# Shaping a nanobody to the helical face of a KTSC domain

The chemical problem here is to cover exposed hydrophobic side chains while satisfying the polar groups around them. The target, a KTSC domain-containing protein from Salisediminibacterium, presents a largely helical face on which phenylalanine, isoleucine and tyrosine lie beside a serine-rich loop and a mixture of charges. The binder is a 125-residue nanobody.

Target sequence: MEQTTIRDGYFDHLKFDDSNKQLHVRFSSGKYFLHYEVNKFDYIGLLSSSQMRRYYEDTILKKYPPEDMKN

Starting nanobody: QVQLQESGGGLVQAGGSLRLSCAASGRTLSDFNIGWFRKAPGKEREFVAAILRGSDGTYYADSVKGRFAFSRDNAKNTVYLQMNSLKPEDTAVYYCVAQDPDGSSGGSLKPKEYWGQGTQVTVSS

Predicted structure:
Amino acid sequence: MEQTTIRDGYFDHLKFDDSNKQLHVRFSSGKYFLHYEVNKFDYIGLLSSSQMRRYYEDTILKKYPPEDMKN
Amino acid sequence: QVQLQESGGGLVQAGGSLRLSCAASGRTLSDFNIGWFRKAPGKEREFVAAILRGSDGTYYADSVKGRFAFSRDNAKNTVYLQMNSLKPEDTAVYYCVAQDPDGSSGGSLKPKEYWGQGTQVTVSS
């Protein structure tokens, strides 16, 4: 599982589970989304985007509906 | 716009090695995340390896870690996938892909992907 700490006021950190193709997103607010069936190349695009929040909202959220893990 | 041409595929015995090349024209590959995907009959296209734009950061699928190595030659605008310890399970058409994560126009940020035509790799027992 790959993990990247961001702490940019929106994201706290990201984890990508290669075995299950799952993206875990922890937000600075304490929220936690789990995305299923994520193409790793989309995750790589997110990491390298100059506008990570916008990339996430425009691409990841639309393509891979999340499960909100807050109970 | 970027055009990609894969080469280096072929028939190889299990345990052997092969080096795939992906040459680009039109734009510099260093502006893109570059990936290799593969498609075997009856299976979905799967991620194999990637190299991050602007760096030497590399990513591999678990099934190829330790056996495949991704590298870049900026002078030739070409990337390479060295495939060692090949197994019959590695048999597939291999595709090179260039991704511009900040690409696209207008009000929506949509990554643009440019795909090559693919090169066949066949690993016999």
């Amino acid at each position: 599982m790959e993990q990247t700490t961001i702490r940019d006021g929106y994201f706290d950190h990201l984890k990508f589970d290669d075995s299950n193709k799952q993206l875990h997103v922890r937000f600075s607010s304490g929220k936690y989304f789990l995305h299923y069936e994520v193409n790793k190349f989309d995750y790589i695009g997110l990491l390298s985007s100059s506008q990570m929040r916008r990339y996430y909202e425009d691409t990841i959220l639309k393509k891979y509906p999340p499960e909100d893990m807050k109970n | 716009q970027v055009q990609l041409q894969e080469s280096g595929g072929g028939l190889v015995q299990a345990g052997g090695s092969l080096r795939l090349s992906c040459a680009a024209s039109g734009r510099t590959l260093s502006d893109f995340n570059i990936g290799w995907f593969r498609k075997a009959p009856g299976k979905e296209r799967e991620f194999v390896a990637a190299i991050l734009r602007g760096s030497d950061g590399t990513y591999y699928a678990d099934s190829v870690k330790g056996r495949f190595a991704f590298s870049r030659d900026n002078a030739k605008n070409t990337v390479y996938l060295q495939m060692n310890s090949l197994k019959p399970e590695d048999t597939a058409v291999y595709y090179c892909v260039a991704q511009d994560p900040d690409g696209s126009s207008g009000g929506s940020l949509k990554p643009k992907e440019y795909w090559g035509q693919g090169t066949q790799v066949t690993v016999s027992s």

Nanobody residues are numbered sequentially, without an antibody scheme. All structures are predictions, and effects on binding are inferred from their computed interfaces rather than measured.

At the outset, nanobody Asn33, Phe37, Ala50, Val97 and Gln99 surround the target's Phe41, while Phe47 and Tyr59 cover its Ile44. CDR3 runs past the target's serine loop, Ser48 to Ser50, and onto the helix bearing Arg54, Tyr55 and Asp58. Each round makes one or two swaps in the template, the best design so far, and is judged against it.

## The CDR3 flank and the Phe41 patch

Round 1, S108Y, leaves predicted affinity essentially unchanged. Ser108 in CDR3 only grazes the target's Arg54 and Asp58, whereas tyrosine rests against Asp58. A ring beside an exposed carboxylate probably buries little of value, and the starting design remains the template.

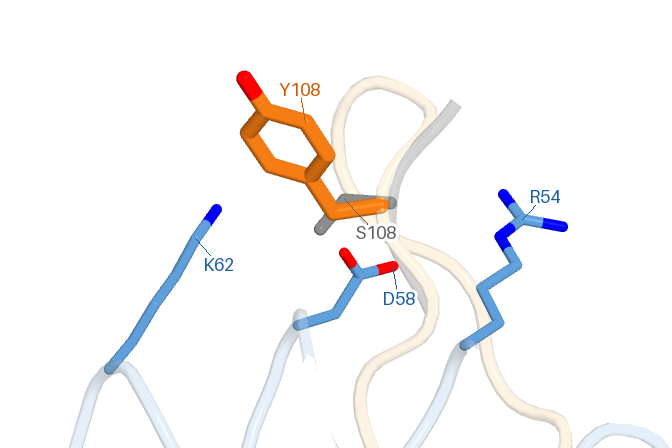
S108Y beside the target's Arg54, Asp58 and Lys62, with the old side chain gray, the new one orange and target residues blue. Here and below, any dashes link polar atoms that lie close in one sampled model; the text counts only contacts that most of the models share.

In round 2, I34L+Y59F is expected neither to help nor to hurt, and is set aside. Either side chain at CDR1 position 34 just brushes the target's Phe41. In CDR2, Phe59 keeps the tyrosine's contacts with target Glu2, Lys40 and Ile44 and adds Leu47, suggesting that the ring matters more than the hydroxyl here.

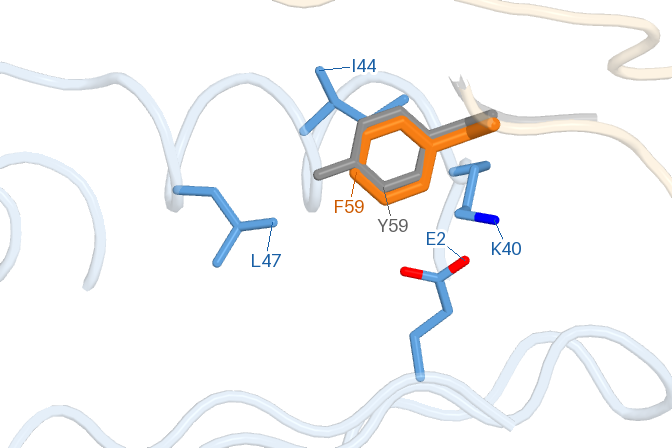
Y59F with the target's Glu2, Lys40, Ile44 and Leu47.

With G35S+A50P in round 3, predicted affinity decreases sharply, and the complex can no longer be modelled reliably. Nanobody Gly35 lies at the fringe of the target's Phe41, and Ala50 directly against it. Serine could crowd that space, or proline could distort the strand beneath it; the pair cannot tell us which.

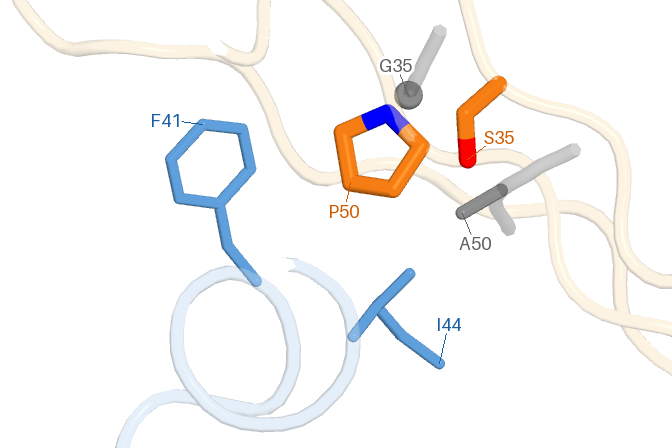
G35S+A50P near the target's Phe41 and Ile44.

Round 4 brings S108Y+E113Y, which is expected to help. Glu113 in CDR3 sat close to the target's Asp42, acid against acid. Tyrosine removes that repulsion, hydrogen-bonds to Asp42 and leans on Phe41, while Tyr108 meets target Asp58 and Lys62. Since S108Y alone was neutral, position 113 is the likelier source of the gain, though the swaps may cooperate. Both enter the template.

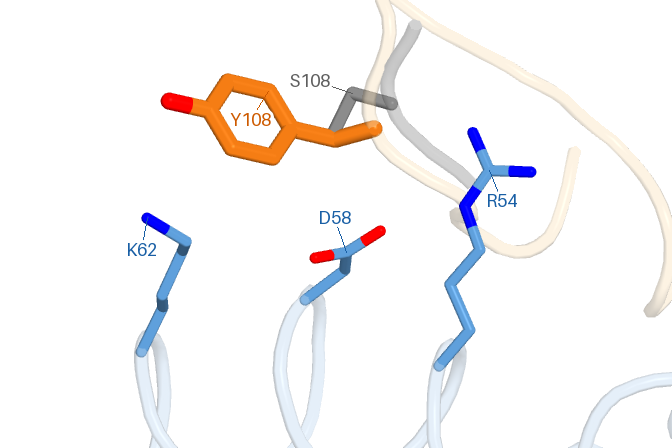
S108Y with the target's Arg54, Asp58 and Lys62.

Predicted affinity holds steady for I34L+Y108F in round 5, so the template stays. Phe108 covers the target's Asp58 and Lys62 as tyrosine did, making the hydroxyl look dispensable. Leu34 is again peripheral, and nanobody Pro101 slips off target Ser48 without evident cost.

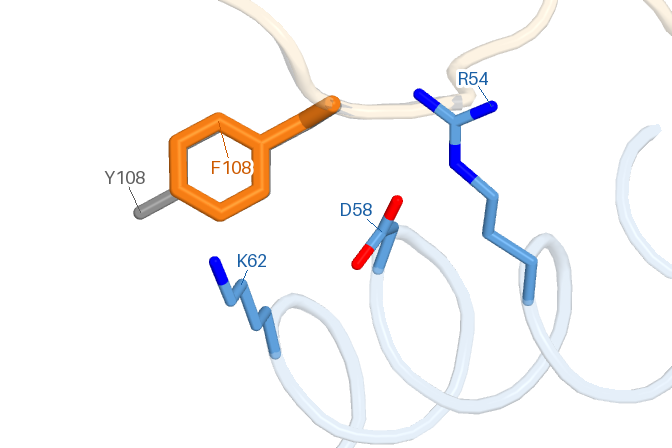
Y108F beside the target's Arg54, Asp58 and Lys62.

N33D+K110G, in round 6, is expected to hurt badly, and yields no dependable binding mode. Asn33 in CDR1 lay against the target's Phe41 and Ile44 and hydrogen-bonded to Ser48; Lys110 in CDR3 only skirted target Asp58 and Thr59. A charge beside the hydrophobic patch could be costly, but so could a glycine that loosens CDR3.

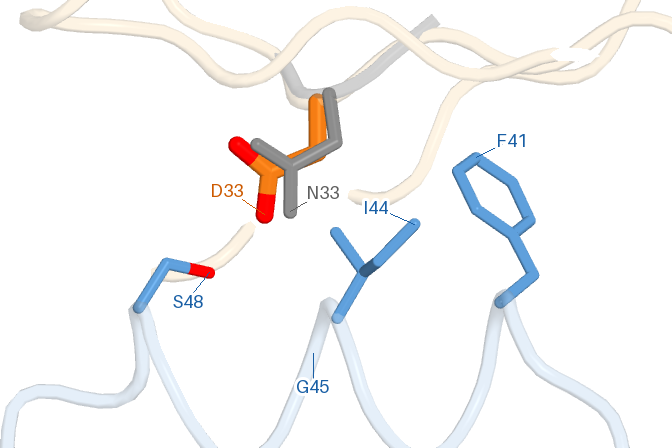
N33D, laid onto the earlier design's pose, with the target's Phe41, Ile44, Gly45 and Ser48.

Round 7 tries A50Y+Y113K, and predicted affinity decreases steeply, with the nanobody's placement left uncertain. Both original residues touched the target's Phe41. Tyrosine may be too large for the space Ala50 occupies, and Lys113 gives up an aromatic contact, although its charge might have suited target Asp42. Either could be responsible.

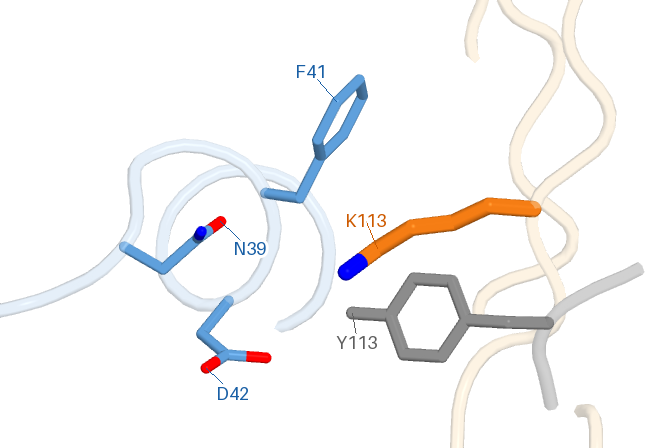
Y113K near the target's Asn39, Phe41 and Asp42.

## CDR3 along the serine loop and the adjoining helix

Predicted affinity increases with G103S in round 8. Neither glycine nor serine at this CDR3 position makes a persistent target contact. Nearby, however, nanobody Arg53 gains a hydrogen bond to target Ser48, and Asp102 fits more closely against Ser49 and Ser50. Serine may restrict the loop to a shape that presents its neighbours better, an indirect effect at most. Ser103 joins the template.

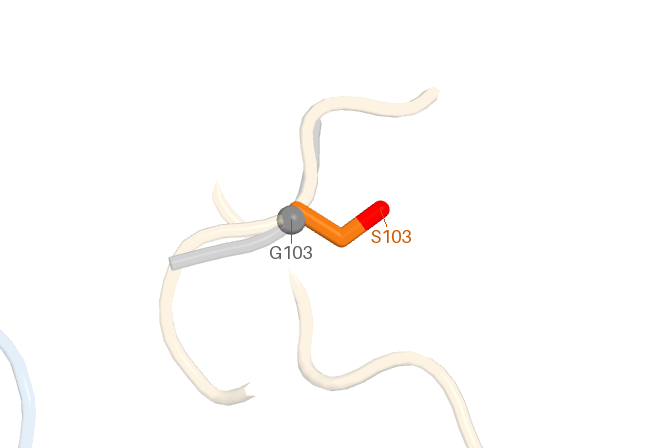
G103S, with no target residue close enough to be drawn.

Round 9, D102N+P111L, is expected to hurt considerably. Asn102 keeps the hydrogen bonds to target Ser49 and Ser50 but loses the close fit. Leu111 retains proline's contacts with target Tyr55 and Thr59 and also reaches Asp42 and Lys63. Meanwhile, nanobody Arg53 loses its bonds to Ser48, and Tyr59 loses the one it makes to Glu2 in this template. Removing either the charge or proline's rigidity may shift the whole interface.

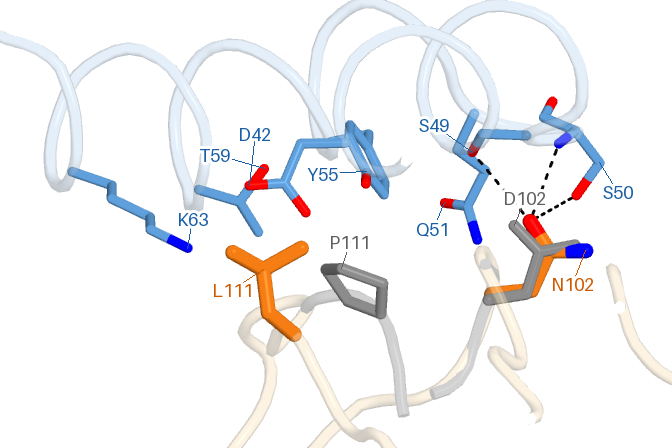
D102N+P111L among the target's Asp42, Ser49, Ser50, Gln51, Tyr55, Thr59 and Lys63.

For D102T alone, in round 10, predicted affinity decreases. Threonine makes no lasting contact where aspartate engaged the target's Ser49 and Ser50, and the bonds from nanobody Arg53 and Tyr59 disappear again. A carboxylate is well suited to accepting hydrogen bonds from serine hydroxyls and backbone amides, and the branched threonine probably cannot reach them.

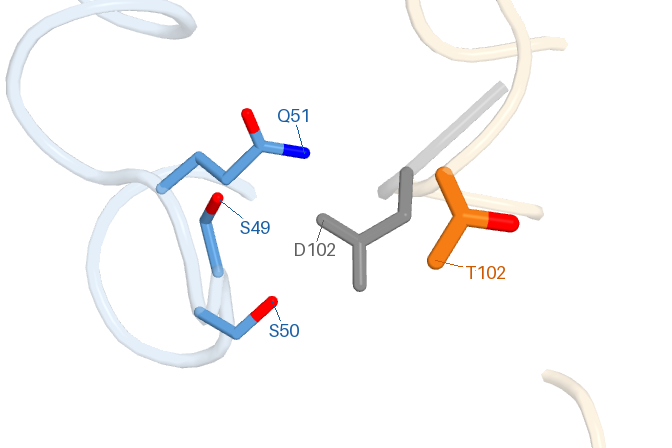
D102T beside the target's Ser49, Ser50 and Gln51.

A large decrease in predicted affinity follows L109G+Y113S in round 11. Leu109 nestled among the target's Gln51, Arg54, Tyr55 and Asp58, with its backbone bonded to Asp58 and Thr59, while Tyr113 engaged Phe41 and Asp42. Neither small replacement holds on to the target. New contacts from nanobody Gln99 and Pro101 to target Tyr55 apparently cannot make up for the combined loss.

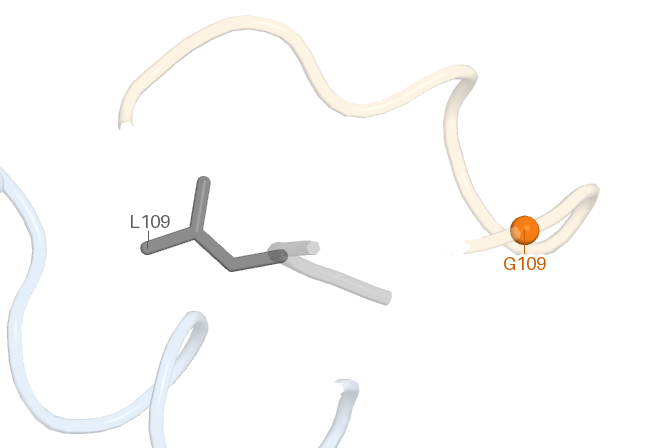
L109G, with the old binder laid onto the new pose and no target residue close enough to be drawn.

In round 12, G107E+Y108D is expected to hurt substantially. Nanobody position 107 keeps its backbone bond to the target's Arg54. Asp108 forms a salt bridge with target Lys62, but also brings its charge close to Asp58, and the fit at the serine loop loosens. Repulsion may outweigh the bridge, or the loop may need glycine's flexibility at 107.

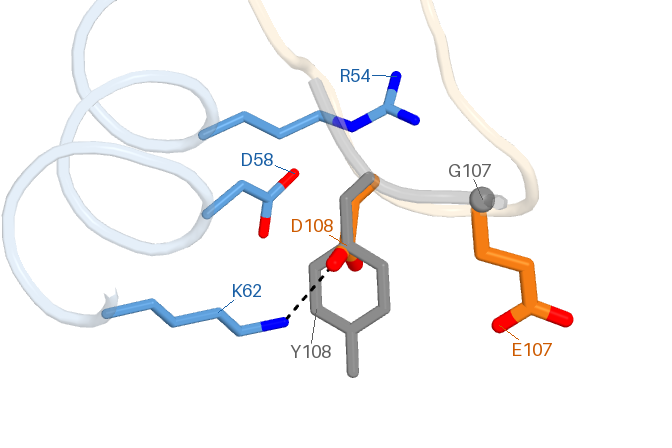
G107E+Y108D facing the target's Arg54, Asp58 and Lys62.

## CDR1, CDR2 and the surface around Ile44

Round 13 makes the single swap Y59G, and predicted affinity decreases markedly. Nanobody Tyr59 covered the target's Glu2, Ile44 and Leu47 and hydrogen-bonded to Glu2; glycine merely grazes Lys40. Nanobody Asn33 and Leu52 pick up contact with Ile44, but seem poor substitutes for a broad ring over this hydrophobic surface.

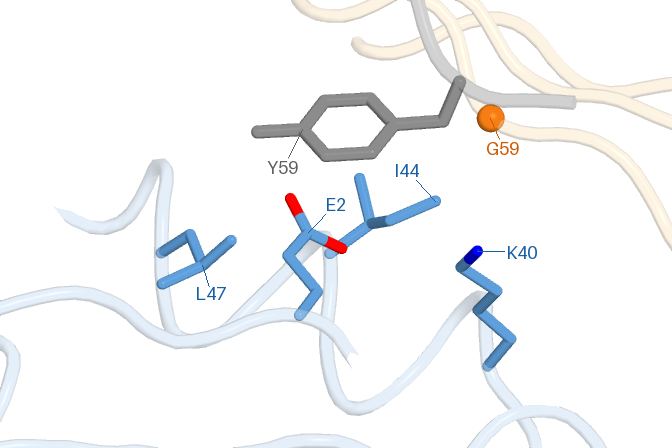
Y59G with the target's Glu2, Lys40, Ile44 and Leu47.

R53K+Y59P is expected to hurt in round 14. Arg53 in CDR2 bonded to the target's Ser48, including its backbone, whereas lysine scarcely reaches it. Pro59 preserves contact with target Ile44 but abandons Glu2 and Leu47. The loss of arginine's branched hydrogen-bond donors and the smaller cover at 59 could both contribute.

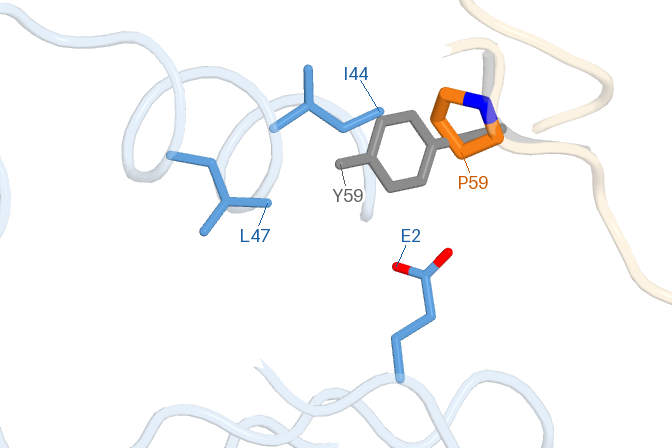
Y59P near the target's Glu2, Ile44 and Leu47.

T28S, in round 15, makes no appreciable difference to predicted affinity and is not kept. This CDR1 position has no stable target contact with either side chain, so losing a methyl group plausibly matters little.

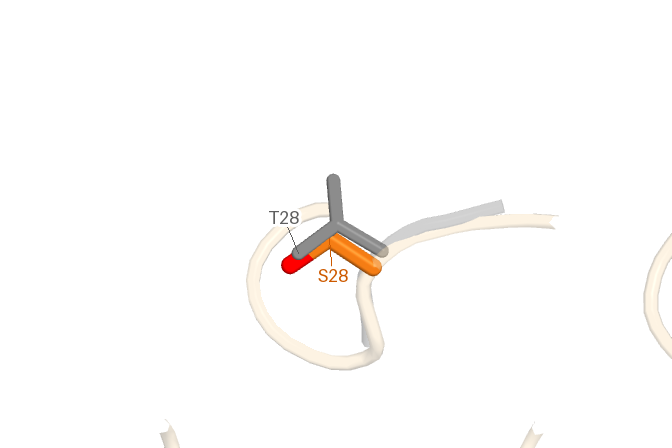
T28S, with no target residue near enough to be shown.

Predicted affinity decreases with R53H+Y59L in round 16. The shorter His53 fails to maintain the hydrogen bonds to the target's Ser48. Leu59 touches target Glu2 but leaves Ile44 and Leu47, and nanobody Ala50 comes off Phe41. Hydrophobicity alone may not suffice at 59, though the accompanying swap clouds that inference.

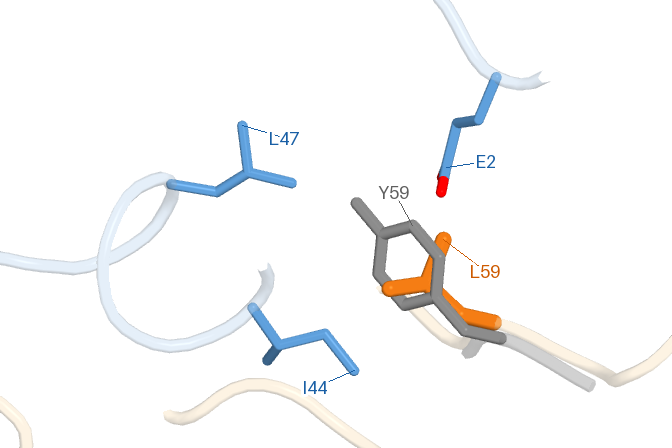
Y59L beside the target's Glu2, Ile44 and Leu47.

Round 17 pairs N33Y+R53H and is expected to hurt severely; no credible docked arrangement emerges. Nanobody Asn33 and Arg53 both hydrogen-bonded to the target's Ser48, so the two swaps disturb the same site. A bulky Tyr33 may also collide with the helix around target Phe41.

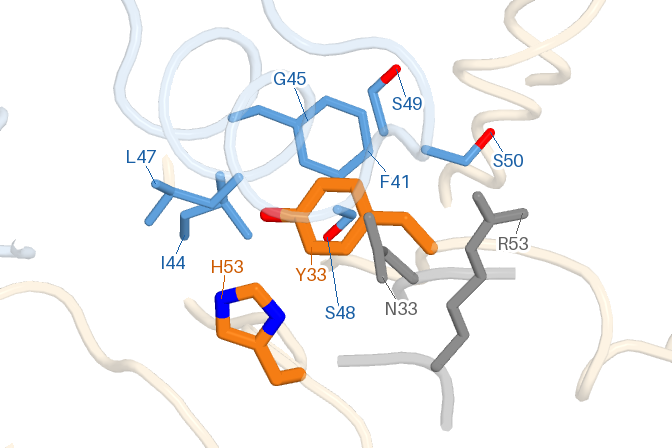
N33Y+R53H with the target's Phe41, Ile44, Gly45, Leu47, Ser48, Ser49 and Ser50.

With N33V+I34V in round 18, predicted affinity decreases greatly. Val33 still touches the target's Phe41 but cannot hydrogen-bond to Ser48, and nanobody Arg53 loses a bond there too. Val34 stays as marginal as isoleucine. The contacts point toward the missing amide at 33, although that swap is not tested alone.

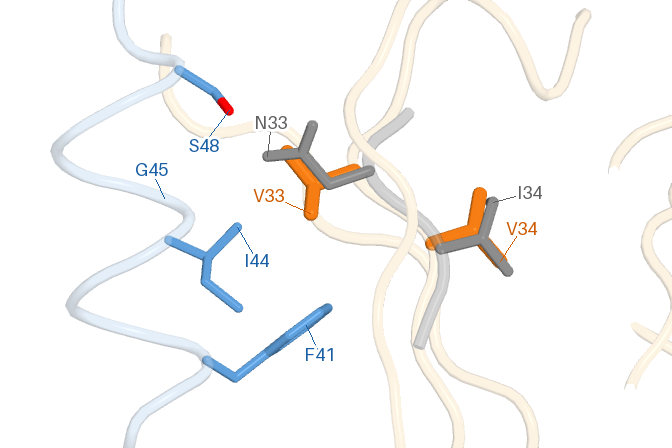
N33V+I34V near the target's Phe41, Ile44, Gly45 and Ser48.

## CDR3 beside Gln51 and Arg54

Round 19, I34V+S104Y, is expected to help. Ser104 in CDR3 hardly reached the target's Arg54; tyrosine lies against it and hydrogen-bonds to both Arg54 and Gln51. An aromatic ring with a polar tip is a natural partner for arginine. Val34 still only brushes target Phe41, so Tyr104 offers the more visible explanation, but the swaps are not separated. Both are carried forward.

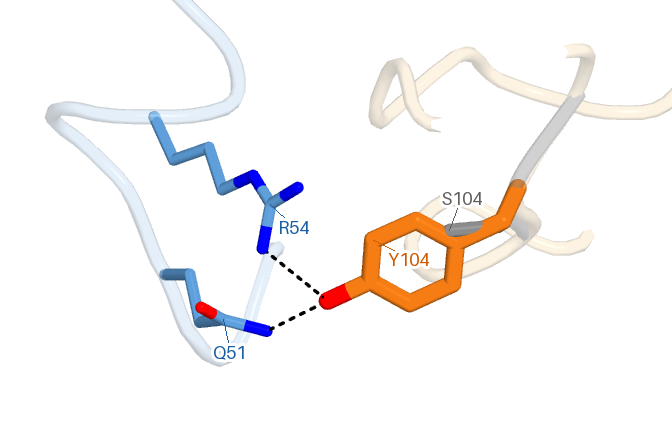
S104Y with the target's Gln51 and Arg54.

## What this face of the target asks for

The best design combines I34V+G103S+S104Y+S108Y+E113Y. Its predicted affinity is far higher than that of the starting nanobody, though the modelled interface carries only moderate confidence.

Final nanobody: QVQLQESGGGLVQAGGSLRLSCAASGRTLSDFNVGWFRKAPGKEREFVAAILRGSDGTYYADSVKGRFAFSRDNAKNTVYLQMNSLKPEDTAVYYCVAQDPDSYSGGYLKPKYYWGQGTQVTVSS

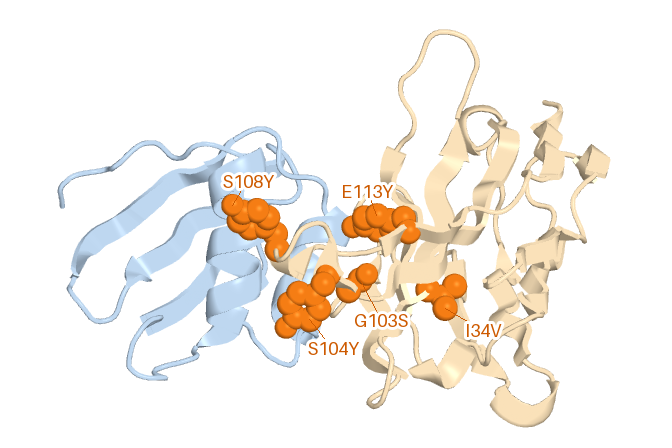
The whole final complex, with the target pale blue, the binder pale orange and side chains that differ from the start as orange spheres.

The predictions favor a close enclosure of the target's Phe41. That means keeping nanobody Gly35 and Ala50 small and placing Tyr113 at the rim, where it can also bond to target Asp42. The neighbouring Ile44 and Leu47 appear to want an aromatic ring from nanobody position 59.

At the serine loop, the models prefer precisely placed polar groups: nanobody Asn33 and Arg53 for target Ser48, and Asp102 for Ser49 and Ser50, with Ser103 perhaps steadying CDR3. Along the adjoining helix, they favor Tyr104 against target Gln51 and Arg54, and Leu109 and Pro111 against Tyr55. Nanobody positions 28 and 34 seem to accept conservative swaps, and 108 takes serine, tyrosine or phenylalanine.

Many of these preferences rest on paired swaps and are correspondingly tentative. Taken together, the predictions argue against acids facing the target's Asp42 or Asp58, extra bulk at nanobody positions 33 and 50, stripping the large side chains from 59, 109 and 113, and any swap that gives up hydrogen bonds to the serine loop.